Mutating a nanobody against the Spo0A C-terminal domain

A tryptophan on one of the target's helices is the landmark of this site, with a tyrosine and a leucine beside it and charged residues around the edges. The target is the C-terminal domain of sporulation initiation factor Spo0A, and the binder is a nanobody. All the structures and outcomes here are model predictions, and none has been tested in the lab.

Target sequence: MERKIRKILVELGMKQYLPGFQYIIEVEMLMFENRNRRLSEIYRIIGEEHSTKEKSVYQAIKWVVGNINTTTELYKKINETDKPVSIYMFVNSLYLYLWEDRKNED

Starting nanobody: QVQLQESGGGLVQAGGSLRLSCAASGSTFGIAAMGWYRQAPGKEREFVAGIRSGGGTRYADSVKGRFTISRDNDTVYLQMNSLKPEDTAVYYCAAVQFSGGGEGDVFEYWGQGTQVTVSS

Structure prediction before any mutation:
Amino acid sequence: MERKIRKILVELGMKQYLPGFQYIIEVEMLMFENRNRRLSEIYRIIGEEHSTKEKSVYQAIKWVVGNINTTTELYKKINETDKPVSIYMFVNSLYLYLWEDRKNED
Amino acid sequence: QVQLQESGGGLVQAGGSLRLSCAASGSTFGIAAMGWYRQAPGKEREFVAGIRSGGGTRYADSVKGRFTISRDNDTVYLQMNSLKPEDTAVYYCAAVQFSGGGEGDVFEYWGQGTQVTVSS
């Protein structure tokens, strides 16, 4: 799962050195492991793991999402638009994309 | 909160067709996608087809061109044509629901499954 998410984010043009890159991977993995969790709780868990605040996790994700190239075919497959989307829409659309292509191989 | 009920499974000859249905009931607001997974004996459960609330569809490579997913309100259908013995599995309806609040909660629901058997 993690390697699959990483490849998708790289193909979207997201820079691996930005904290938001890793945070998105961890958000998606927690959503698959712990369904029925609030995103705010997920951001808090990630913040504690990285010795930072929930708000800092959110802002780092906001930065990397806001800088995505929206014109790629992959972006359009994930988000069903070539327009910028909110963080909530991006995280949820990526979850659906992973869910729609999930193989229970792990 | 959401219950999924599958129907339409059965026994069919290779080359035949089946149509599966899945009705969602209960607190269905915010269902973002519905779809089908399948599991053959001794194999891992795999994605077959999905449809998003906006109408976007996705298919596993193994079923593209043979299976068609469609939606009518909270009921999804899987038209399975040109069936092969390899399509023999228990087919599970699944749904993903996002909460309507700004918190983005994710819920995943599963049906109990319906058997599809394709004889050679």

Numbering is sequential along each chain, with no antibody scheme. At the start, the binder's Y37, F47, V96 and F98 covered the target's helical patch of Y95, L96 and W99. Binder R52 and R58 formed salt bridges with target E100, while CDR3 ran along the target loop holding N36 and R38. All mutations were in the binder, each made on the best design so far.

The first mutant, D105V in CDR3, gave a predicted gain. The aspartate had hydrogen-bonded to the backbone of target R38. Valine gave up that bond but rested against both N36 and R38, and binder A32, A33 and F98 picked up contacts with the helical patch. A compact nonpolar group may sit here more easily than a charge that must shed water. This became the best design so far.

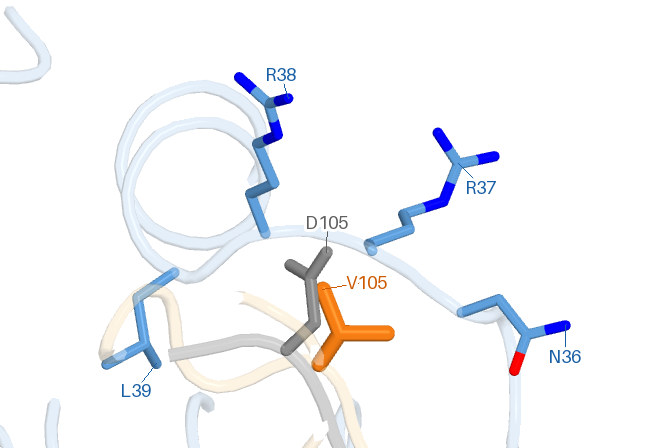
D105V beside target N36, R37, R38 and L39, with the old side chain gray, the new one orange and target residues blue. Dashes in these pictures mark polar contacts in a single prediction; the text counts only contacts that most of the models share.

V96I with V105I, both in CDR3, lowered predicted affinity. I105 kept valine's contacts, but I96 lost target Y95, and binder E108 lost its hydrogen bond to that tyrosine. The extra bulk may have nudged the loop out of place, though either mutation could be responsible.

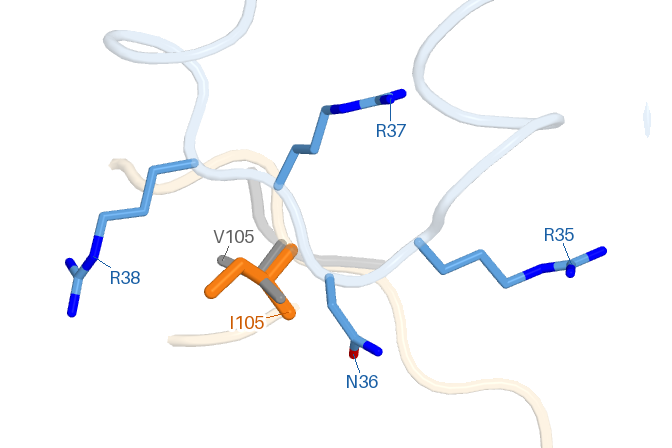
V105I with target R35, N36, R37 and R38.

A33V in CDR1 left predicted affinity essentially unchanged. Valine reached target L96 as well as W99, but binder F107 lost touch with target N36 and the bond from E108 to Y95 disappeared. These effects may have cancelled, and alanine stayed.

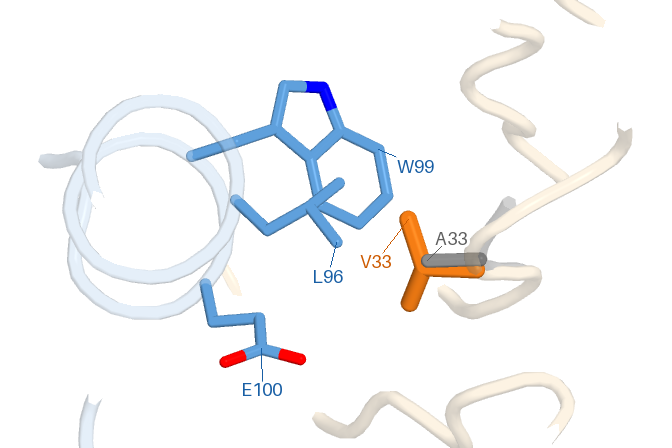
A33V with target L96, W99 and E100.

F98E in CDR3 caused a large predicted loss. The phenylalanine had lain against target N92, Y95 and L96, and with glutamate the binder could not be placed reliably. A charge is probably a poor substitute for a ring on this largely nonpolar surface.

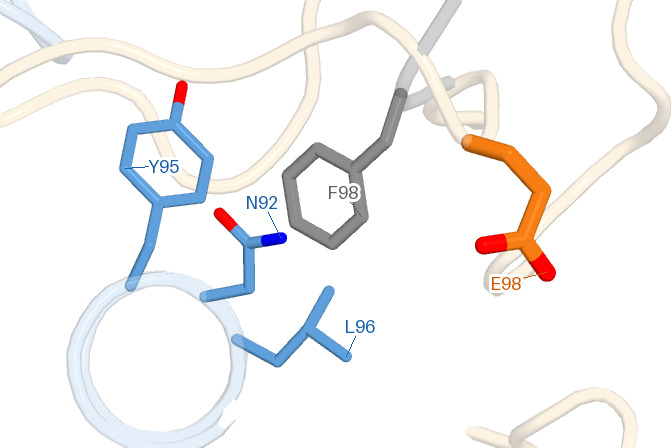
F98E laid onto the earlier design's pose, with target N92, Y95 and L96.

Combining A32L in CDR1 with F98Y made a much poorer predicted binder. Y98 left phenylalanine's partners for target Y88, and L32 only grazed target L96, where alanine had fitted closely. Binder A33 and V96 also lost contacts with the patch. The added hydroxyl, the larger leucine or both may have disturbed the fit.

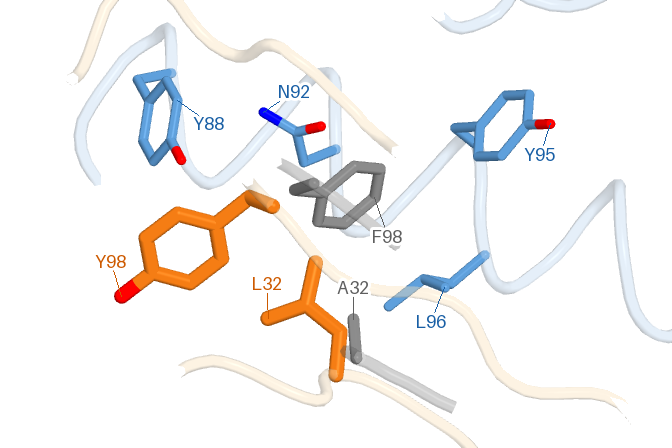
F98Y and A32L with target Y88, N92, Y95 and L96.

With F98S and F107Y in CDR3, predicted affinity was far lower. No dependable pose emerged, so there were no new contacts to read. Serine cannot cover the helix as a ring does, which makes it the likelier cause, although F107's contact with target N36 was also at stake.

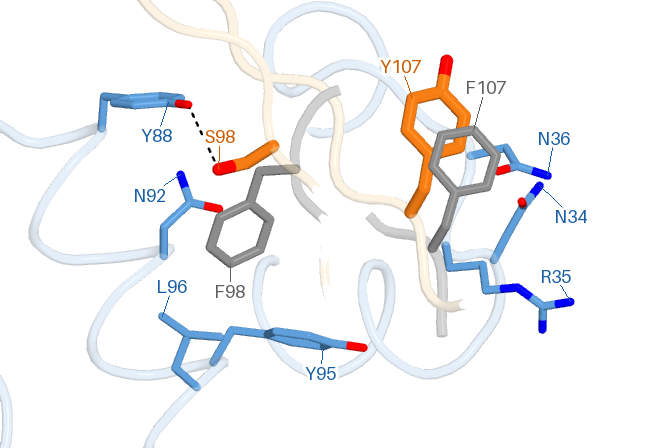
F98S and F107Y with target N34, R35, N36, Y88, N92, Y95 and L96.

F107L made no appreciable difference to predicted binding. Leucine only brushed target N36, and binder F98 lost its contact with Y95. The ring at 107 therefore seemed to contribute little, but the mutation was not carried forward.

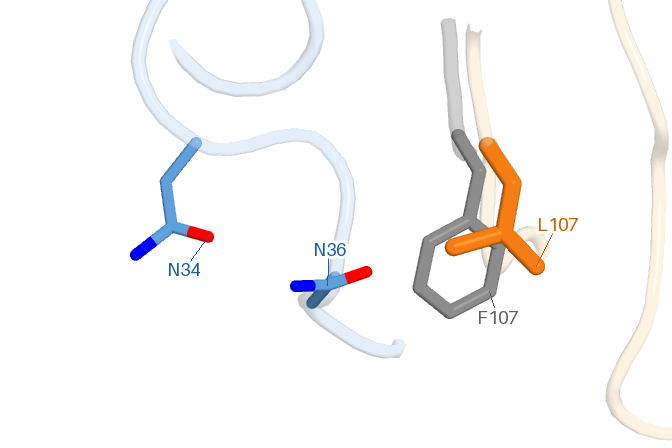
F107L with target N34 and N36.

The CDR3 pair F98K and G104D brought a large predicted loss. The glycine had been in faint contact with target R37, L39 and N92, and the mutant had no trustworthy pose. Lysine again put a charge in place of the ring, though the aspartate may have added its own penalty.

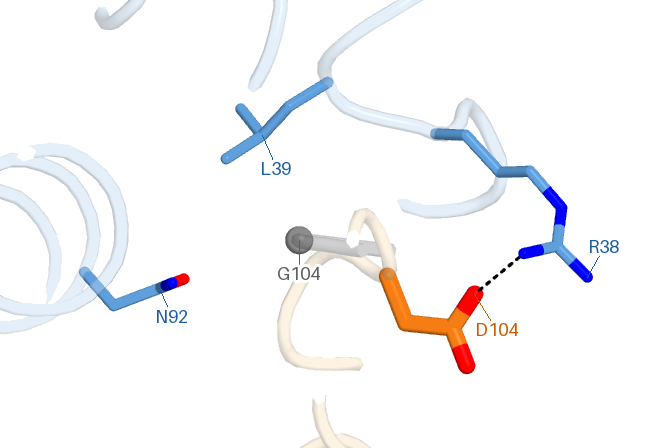
G104D with target R38, L39 and N92.

E103F with F107S, also in CDR3, was about neutral for predicted affinity. E103 had leaned on target R38 and shared a backbone hydrogen bond with L39, whereas F103 hardly reached either. S107 replaced ring contact with a hydrogen bond to target N36. Either both positions were tolerant or the changes offset each other, and neither was kept.

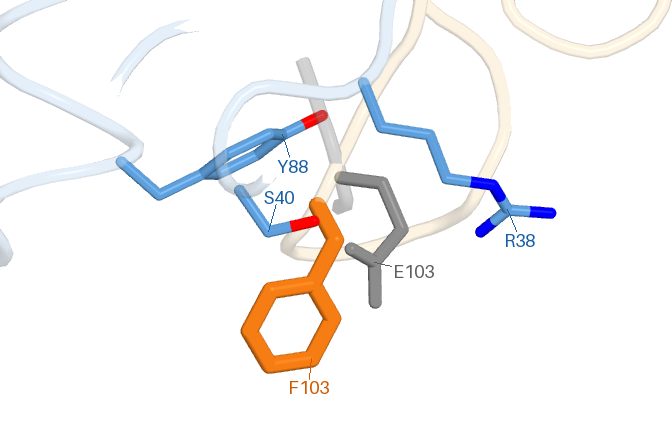
E103F with target R38, S40 and Y88.

G104I together with the reversion V105D produced a poorer predicted binder. I104 reached target Y88, while D105 touched N36 but no longer R38. Undoing the earlier valine gain could explain this, so the isoleucine's own effect remained unclear.

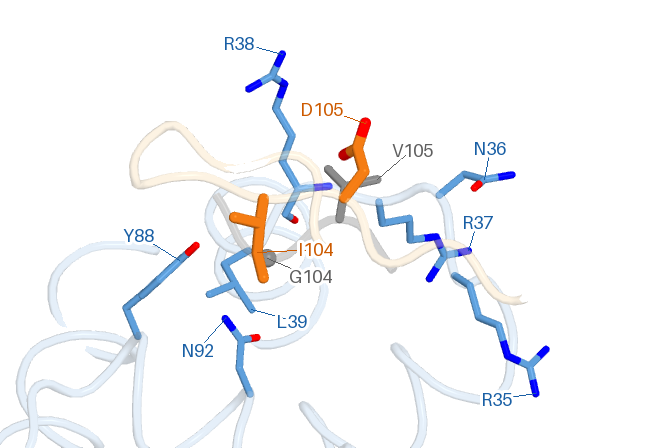
G104I and V105D with target R35, N36, R37, R38, L39, Y88 and N92.

Predicted affinity fell sharply with G35K in CDR1 and R58D in CDR2, and the complex could not be modelled with confidence. R58 had formed a salt bridge with target E100 and a hydrogen bond to the backbone of Y97. Aspartate would be expected to repel E100, and lysine might crowd target W99, which the glycine just touched. Either could have been enough.

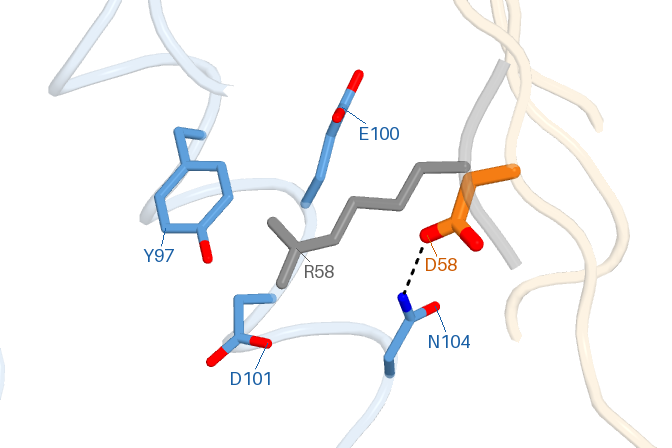
R58D with target Y97, E100, D101 and N104.

G102T and F107Y in CDR3 gave neither a predicted gain nor a loss, and were left out. The threonine found no lasting partner where glycine had skimmed target Y88, and tyrosine met N36 just as phenylalanine had. This tolerance pointed to F98S as the main trouble in the earlier pairing.

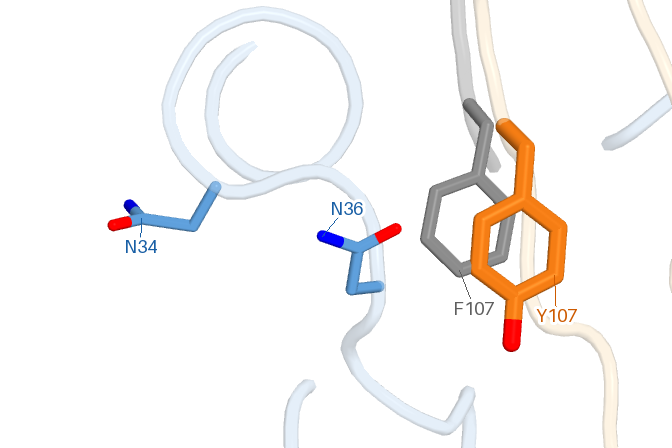
F107Y with target N34 and N36.

A32G made a far poorer predicted binder. Removing the methyl group nearly abolished this position's contact with target L96. Binder A33 took up contact with that leucine, but R52 lost its salt bridge to target E80. The contacts only partly explain so large an effect, and glycine may also have loosened CDR1.

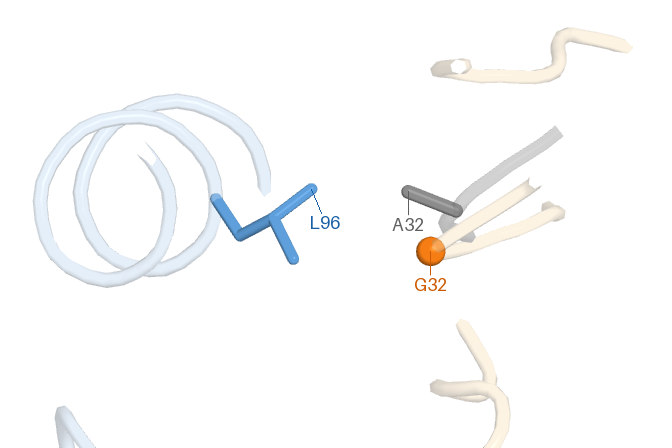
A32G with target L96.

For F98N, the result was a large predicted loss. Asparagine carries no charge, yet once more no convincing pose replaced the ring's fit against target N92, Y95 and L96. This suggested that avoiding charge was not enough, and that the position needed a broad nonpolar face.

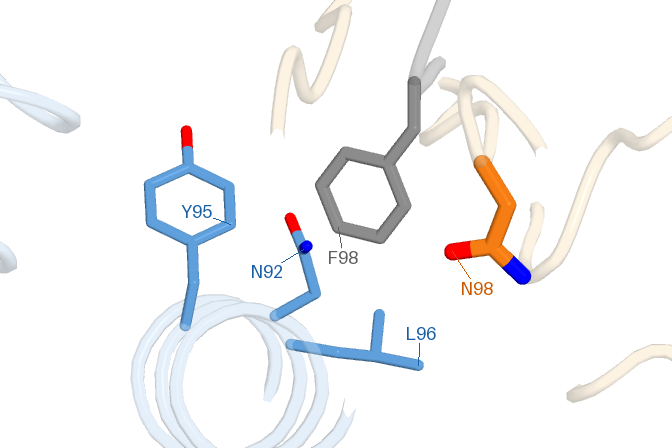
F98N with target N92, Y95 and L96.

R58K lowered predicted affinity. Lysine still touched target E100, but its salt bridge moved to D101 and the hold on Y97 was gone. Binder A32, A33 and F98 each lost a contact with the patch too. Arginine's wide guanidinium group, able to bond in several directions, probably positioned the binder in a way that charge alone could not.

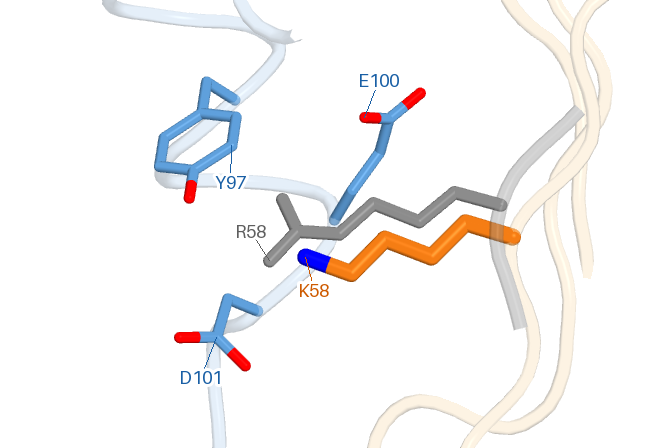
R58K with target Y97, E100 and D101.

G56K in CDR2 with E108H in CDR3 gave a predicted loss. Position 56 remained at the fringe of target E80. H108 kept a hydrogen bond to target Y95 and reached F32 and N34, but lacked glutamate's salt bridge to R102. Binder R52 also lost its bond to the backbone of target I78. The new contacts apparently did not compensate, though the two mutations were not separated.

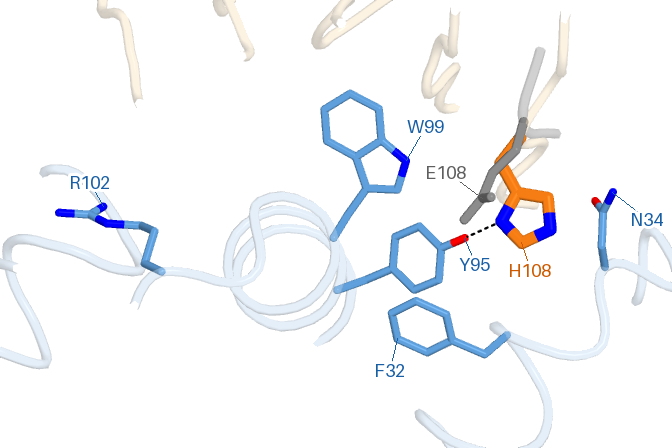
E108H with target F32, N34, Y95, W99 and R102.

With G101R and G104T in CDR3, predicted affinity was higher. Position 101 had no persistent target contact before or after. T104 settled against target N92 and hydrogen-bonded to it, where glycine had only been nearby. That offers a plausible explanation, but an effect of arginine on the loop's shape or charge cannot be excluded. Both mutations were kept.

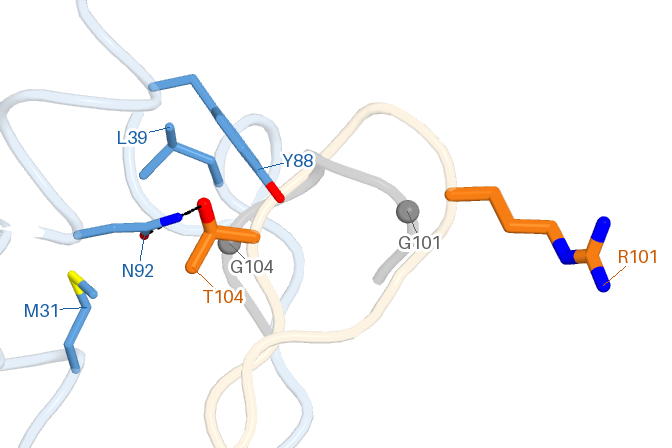
G104T and G101R with target M31, L39, Y88 and N92.

The best design overall carried G101R, G104T and D105V. It was a far better predicted binder than the starting nanobody, with a moderately confident modelled interface.

Final nanobody: QVQLQESGGGLVQAGGSLRLSCAASGSTFGIAAMGWYRQAPGKEREFVAGIRSGGGTRYADSVKGRFTISRDNDTVYLQMNSLKPEDTAVYYCAAVQFSGRGETVVFEYWGQGTQVTVSS

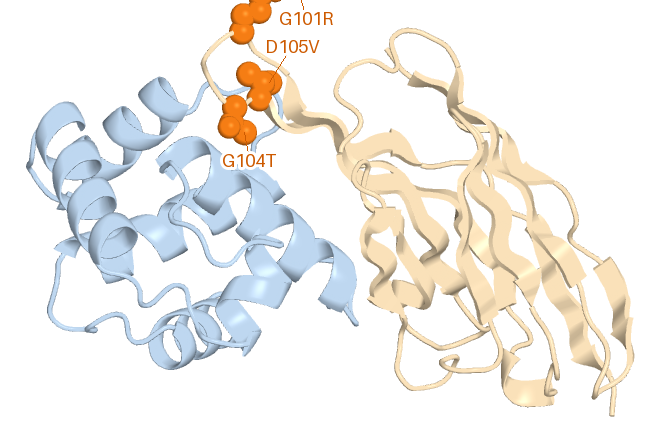
The final complex, with the target pale blue, the binder pale orange and side chains that differ from the start as orange spheres.

The predictions favor close nonpolar cover for the target's Y95, L96 and W99. Binder position 98 needed phenylalanine, since every mutant that replaced it suffered a large predicted loss, and position 32 did best with alanine. Binder Y37, A33, V96 and V106 completed that cover. Around it, the models favor complementary charge, with binder R52 and R58 facing target E80 and E100, and binder E108 facing target R102. In CDR3 they favor valine at 105 against target N36 and R38 and, less certainly, a small hydrogen-bonding side chain at 104 for target N92. Binder position 107 was forgiving, and 102 and 103 may be as well. The changes to avoid, on these predictions, are polar or charged groups at 98, glycine at 32 and the loss of arginine at 58, even to lysine. Extra bulk at 32, 35 or 96 is also suspect, though it was only tried alongside other mutations.